Client: The target is a Rap1a/Tai family immunity protein from Aeromonas: MNTVNNLLAGSMLFLGALFPFTASAAFYSGNDLIEVCESTKSDPVYFQKSSECRAYIAGVYDSFTGYEFCPPQDVTMGQVVKIAKKYISNNPELTHKQAMVLVLSSLIDAFPCKKNN

The starting binder is: SEKKRQLRELFEKNEKELKRYAKENGYDPDDDDDANTRNPRMVLREMARMIRKYRQEVRELLQ

Predicted structure:
Amino acid sequence: MNTVNNLLAGSMLFLGALFPFTASAAFYSGNDLIEVCESTKSDPVYFQKSSECRAYIAGVYDSFTGYEFCPPQDVTMGQVVKIAKKYISNNPELTHKQAMVLVLSSLIDAFPCKKNN
Amino acid sequence: SEKKRQLRELFEKNEKELKRYAKENGYDPDDDDDANTRNPRMVLREMARMIRKYRQEVRELLQ
């Protein structure tokens, strides 16, 4: 019981250490994310930019769901993207920060995890 | 110039390839609910991989 728990905790930390830059997204700023997320259909590479926007936000969502935020089961990726885009749009003083931090902040705010009594 | 033309053609080729993959899987960036996309998370992960490849191709062309 305690030994198994320690092994699992150790494995989680070990995996985290092996995975510190899986998303070069650590150097991806809120301004970089805005660039791809606020593209318009007149942009010749609109499809690539809009897809990158969704993919980045989905990656943060998938990496941290259940740990930092707790969304309902029926939440769609389109809804998640809207939440993140709105947060960044509403907080322009923060857009120099890492995009991952901004996306996480938006999702923690929208889907707080309930505390078991 | 020739490099500028090659770059534009590469962007157009990559955009077409990405759009075709998306269409085959029902992905539409304008559909906020992913209503027609089977396995949206897997589709997005693959498209991210393709986009990273495209960025590398552009970098190599400009080298």

Consultant: All structures and outcomes here are computed predictions, not measurements.

Client: The first round gives the binder leucine in place of Asn36, glycine in place of Ala48 and lysine in place of Arg55.

Consultant: Asn36 has no steady partner, Ala48 grazes target Ala55, and Arg55 salt-bridges target Glu52. The predicted effect is strongly positive, making this the incumbent. Lysine keeps the bridge and the binder shifts, but the edited positions gain no contacts that explain the improvement.

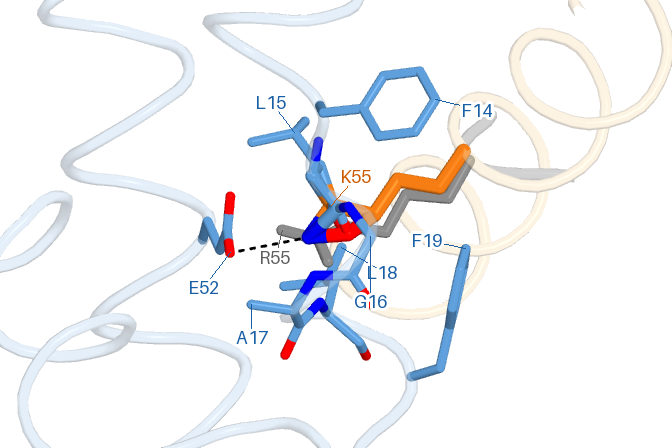
Lysine (orange) in place of Arg55 (gray), with target residues, including Glu52, in blue. Only one of the repeated predictions is pictured each time, with dashes for its possible hydrogen bonds; only those that persist from model to model count as bonds in the text.

Client: What about arginine in place of Lys4, phenylalanine in place of Leu7 and tyrosine in place of Leu62?

Consultant: Only Leu62 touches the target, at Phe14. The predicted effect is strongly negative. No reliable pose emerges, leaving the cause unclear.

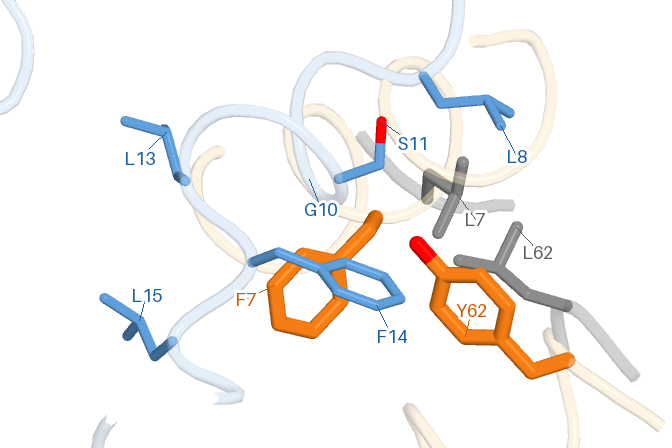
Phenylalanine in place of Leu7 and tyrosine in place of Leu62, with target Phe14.

Client: Aspartate in place of Glu15, glutamate in place of Met47 and leucine in place of Val58?

Consultant: Met47 rests against target Phe47; the others make glancing contacts. The predicted effect is sharply negative, with placement uncertain. A charge beside that aromatic ring may be costly.

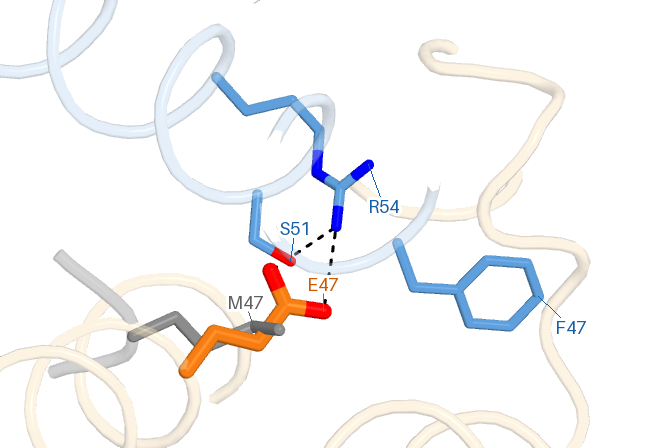
Glutamate in place of Met47, with target Phe47 and Ser51.

Client: Threonine in place of Arg41, aspartate in place of Arg52 and isoleucine in place of Arg59?

Consultant: Only Arg41 engages, pairing with target Asp62 and touching Met77. This round's predicted effect is strongly negative. No dependable complex appears, perhaps because that salt bridge is removed.

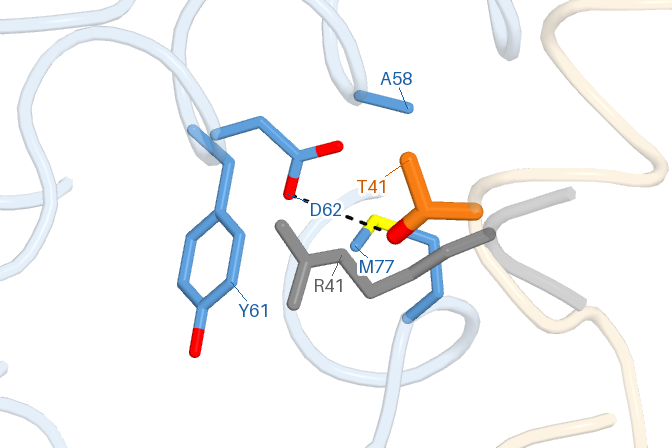
Threonine in place of Arg41, with target Asp62 and Met77.

Client: Serine in place of Glu15, methionine in place of Lys19 and asparagine in place of Tyr27?

Consultant: All three meet target Phe47, Glu15 only faintly, and Tyr27 hydrogen-bonds to target Arg54. A large negative effect is predicted. The pose is unresolved; poorer cover for Phe47 might contribute.

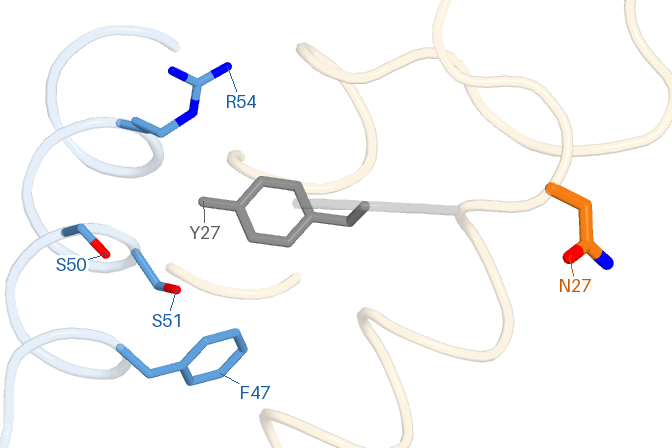
Asparagine in place of Tyr27, with target Phe47 and Arg54.

Client: Leucine in place of Pro29, glutamine in place of Asp34 and threonine in place of Pro40?

Consultant: Pro29 touches target Phe47, Asp34 bridges to target Arg54, and both Asp34 and Pro40 contact target Met77. The predicted effect is positive, so this becomes the incumbent. In a shifted pose, loop residue Leu29 lies against target Tyr46, Phe47, Ser50 and Arg54, Gln34 bonds backbone to backbone with Met77, and Thr40 disengages. Leucine's broader nonpolar contact may help, though no edit is isolated.

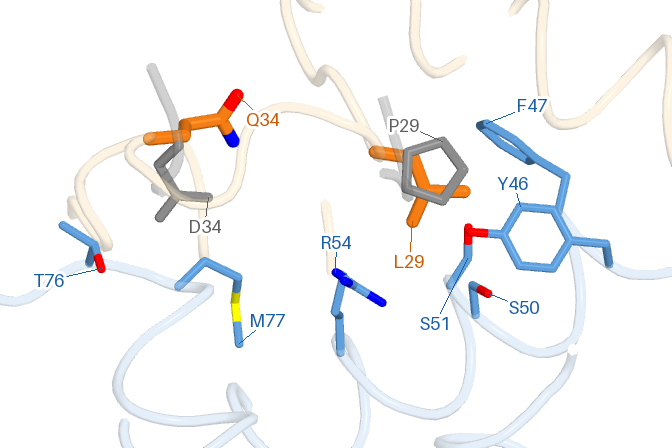
Leucine in place of Pro29 and glutamine in place of Asp34, with target Phe47, Arg54 and Met77.

Client: Isoleucine in place of Phe11, isoleucine in place of Leu36 and alanine in place of Met47?

Consultant: Phe11 touches target Val45, and Met47 skims target Phe47. Leu36, in the loop, now nestles against target Tyr61, Met77 and Val80, with a backbone bond to Val75. The predicted effect is strongly negative. Ile36 loses Val80 and Ala47 has no steady partner, suggesting a poorer fit despite similar chemistry.

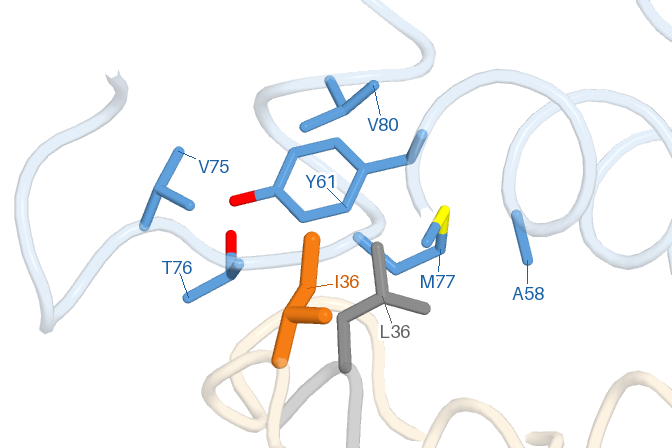
Isoleucine in place of Leu36, with target Tyr61, Met77 and Val80.

Client: Threonine in place of Glu15, phenylalanine in place of Leu44 and aspartate in place of Glu60?

Consultant: Glu15 hydrogen-bonds to the target backbone at Phe47 and Gln48. On the second helix, Leu44 covers target Arg54, Ala55 and Ala58, while Glu60 is free. The effect is predicted to be heavily negative. Thr15 loses those bonds, and Phe44 trades Ala58 for target Met77, possibly too bulky for leucine's seat.

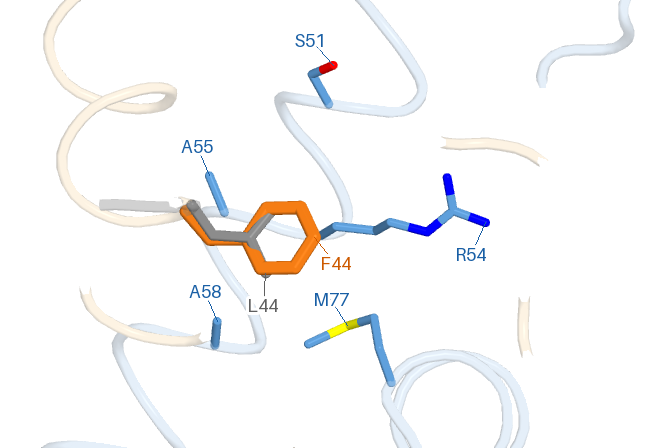
Phenylalanine in place of Leu44, with target Ala55, Ala58 and Met77.

Client: Tyrosine in place of Ala35, asparagine in place of Leu44 and asparagine in place of Ile51?

Consultant: Ala35 brushes target Thr76, Leu44 covers the target alanines, and Ile51 meets target Gln48, Ser51 and Glu52. The predicted effect is strongly negative. Tyr35 gains contact and Asn44 bonds to target Arg54, but both asparagines lose packing, which probably outweighs those gains.

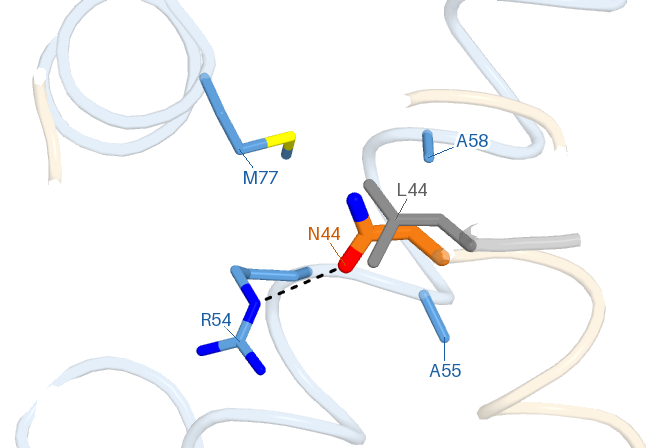
Asparagine in place of Leu44, with target Arg54, Ala55 and Ala58.

Client: Proline in place of Leu29, asparagine in place of Leu36 and glycine in place of Arg41?

Consultant: The leucines occupy patches around target Phe47 and Tyr61, and Arg41 pairs with target Asp62. A large negative effect is predicted. Pro29 covers less, Asn36 leaves Tyr61, and glycine cannot form the bridge; each loss could contribute.

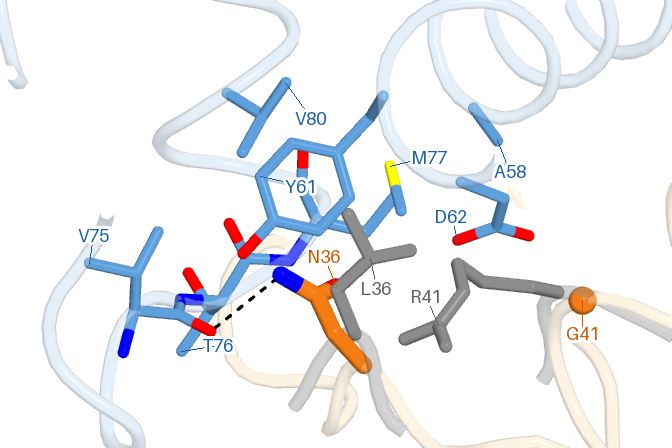
Asparagine in place of Leu36 and glycine in place of Arg41, with target Tyr61 and Asp62.

Client: Aspartate in place of Glu15, aspartate in place of Leu44 and tyrosine in place of Gln56?

Consultant: Glu15 holds the target backbone, Leu44 covers the target alanines, and Gln56 is unengaged. Here the predicted effect is negative. Asp15 seems too short to keep the bonds. Asp44 abandons the alanines but salt-bridges target Arg54, perhaps partly compensating.

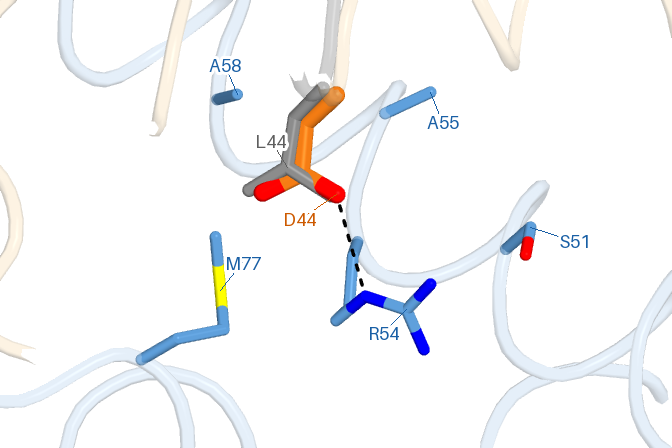
Aspartate in place of Leu44, with target Arg54 and Ala55.

Client: Glycine in place of Asp33, phenylalanine in place of Leu36 and serine in place of Arg41?

Consultant: Asp33 grazes target Thr76; Leu36 and Arg41 share target Tyr61. The predicted effect is sharply negative. Phe36 packs widely but loses the backbone bond to target Val75, while Ser41 offers target Asp62 only a hydrogen bond. Extra bulk apparently cannot offset these losses.

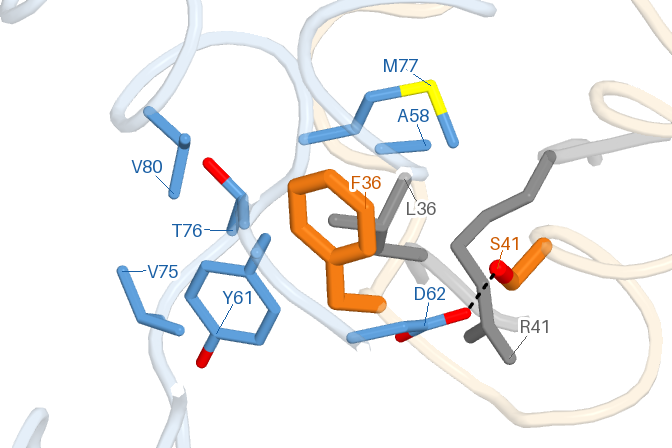
Phenylalanine in place of Leu36 and serine in place of Arg41, with target Tyr61 and Asp62.

Client: Glutamate in place of Lys19, aspartate in place of Leu36 and arginine in place of Lys55?

Consultant: Their target partners are, respectively, Phe47, the Tyr61 patch and Glu52. The predicted effect is strongly negative. Glu19 and Arg55 keep theirs, but Asp36 touches only target Thr76, suggesting that the nonpolar patch disfavors a carboxylate.

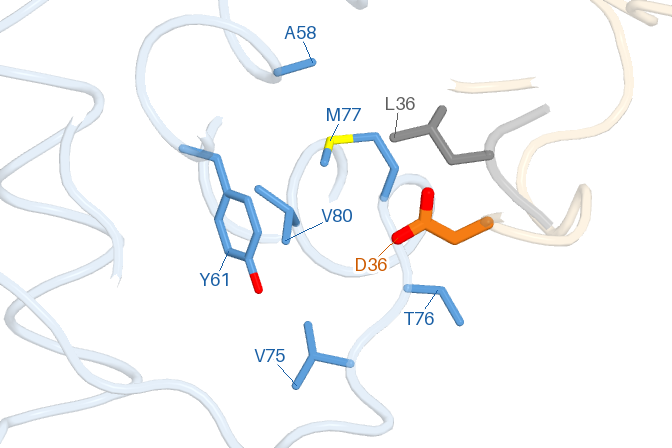
Aspartate in place of Leu36, with target Tyr61, Thr76 and Val80.

Client: Glutamate in place of Lys19, leucine in place of Ala22 and methionine in place of Tyr27?

Consultant: Lys19 and Ala22 lean on target Phe47, and Tyr27 skims target Arg54. The predicted effect is heavily negative. Without a trustworthy pose, crowding at Phe47 is only a guess.

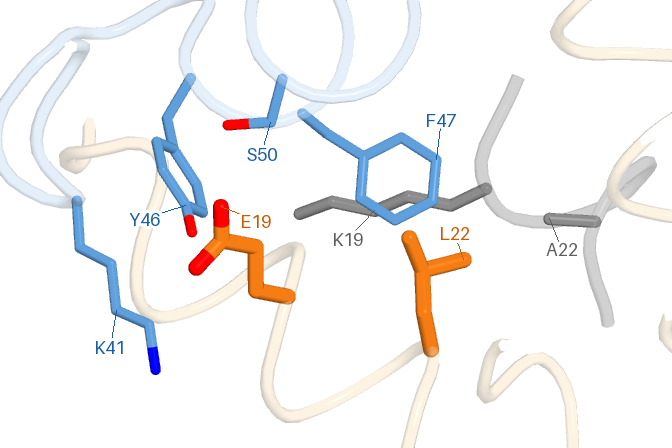
Glutamate in place of Lys19 and leucine in place of Ala22, with target Phe47.

Client: Leucine in place of Gln34, tyrosine in place of Gln56 and tryptophan in place of Glu60?

Consultant: Only Gln34 engages, through its backbone, with target Met77. A strongly negative effect is predicted. Placement becomes uncertain, and the contacts do not explain why.

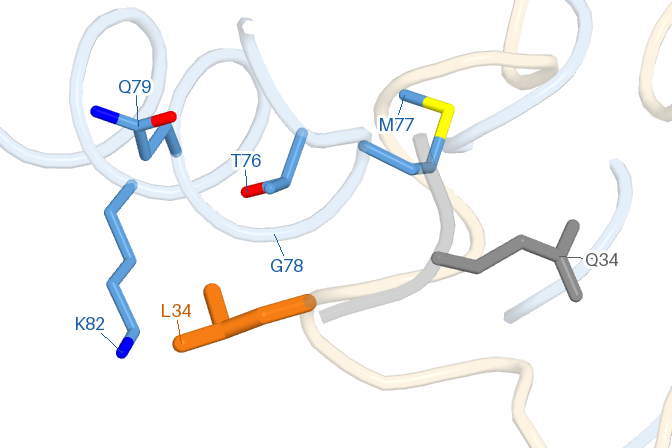
Leucine in place of Gln34, with target Met77 and Gly78.

Client: Lysine in place of Tyr27, glutamate in place of Leu44 and aspartate in place of Gln56?

Consultant: Tyr27 grazes target Arg54, Leu44 covers it and the nearby alanines, and Gln56 is free. The predicted effect is negative, and large. No pose is convincing; losing leucine's nonpolar surface may again matter.

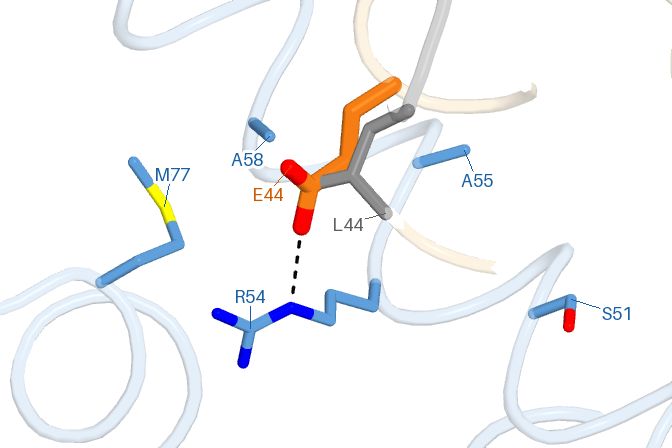
Glutamate in place of Leu44, with target Arg54, Ala55 and Ala58.

Client: Leucine in place of Asp33, valine in place of Ala35 and tyrosine in place of Gln56?

Consultant: Asp33 and Ala35 brush target Thr76, while Gln56 has no partner. The predicted effect is strongly negative. The complex is unresolved, conceivably because the loop changes shape.

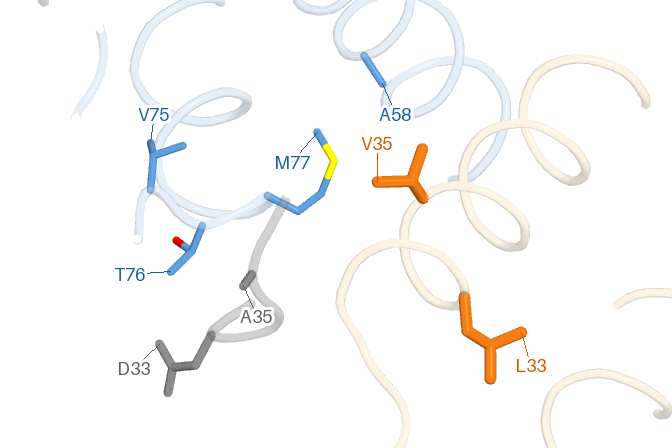
Leucine in place of Asp33 and valine in place of Ala35, with target Val75 and Thr76.

Client: Histidine in place of Phe11, tryptophan in place of Leu18 and leucine in place of Glu60?

Consultant: Phe11 meets target Val45, Leu18 meets target Phe47 and Gln48, and Glu60 is free. The predicted effect is negative. Trp18 keeps both partners, but His11 only grazes Val45 and binder Glu15 loses its hold on Phe47, suggesting a looser fit along the first helix.

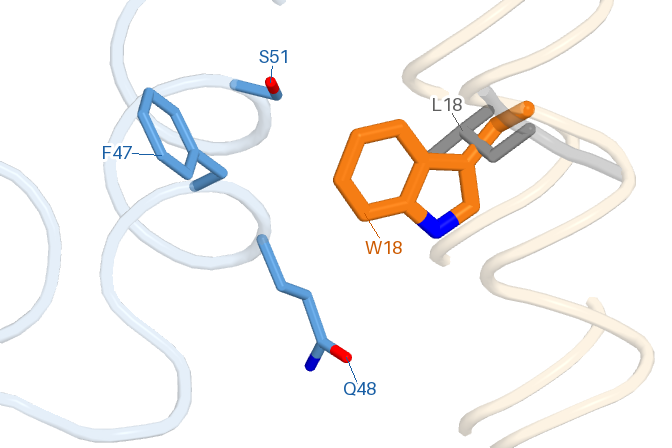
Tryptophan in place of Leu18, with target Phe47 and Gln48.

Client: Which design is best overall?

Consultant: The incumbent carrying the edits of rounds one and six, predicted to be far better than the start: SEKKRQLRELFEKNEKELKRYAKENGYDLDDDDQALTRNTRMVLREMGRMIRKYKQEVRELLQ

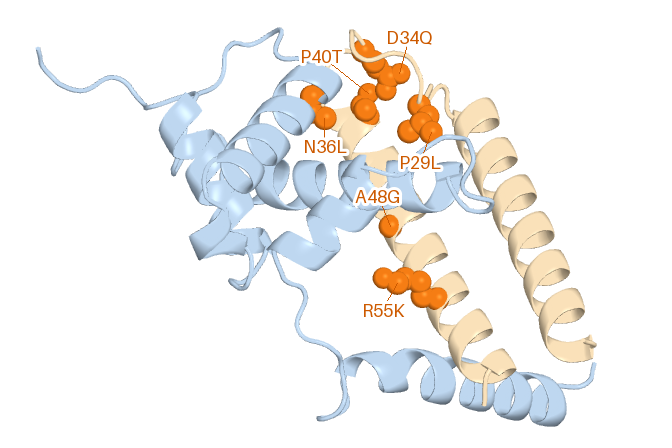
The final complex, with target pale blue, binder pale orange and changed side chains as orange spheres.

Client: What does this target want from a binder?

Consultant: Since edits come in groups, individual preferences are inferences. The predictions favor binder leucines at three sites: Leu29 against target Tyr46 and Phe47, Leu36 against target Tyr61, Met77 and Val80, and Leu44 over target Ala55 and Ala58. Binder Phe11, Leu18, Ala22 and Ile51 add nonpolar packing. Around these, the predictions favor binder Glu15, long enough to reach the target backbone, and positive charges at binder positions 41 and 55, facing target Asp62 and Glu52. They disfavor polar or aromatic replacements for Leu36 and Leu44, shorter side chains at 15 and 41, and, less certainly, extra nonpolar bulk at loop positions 33 to 35.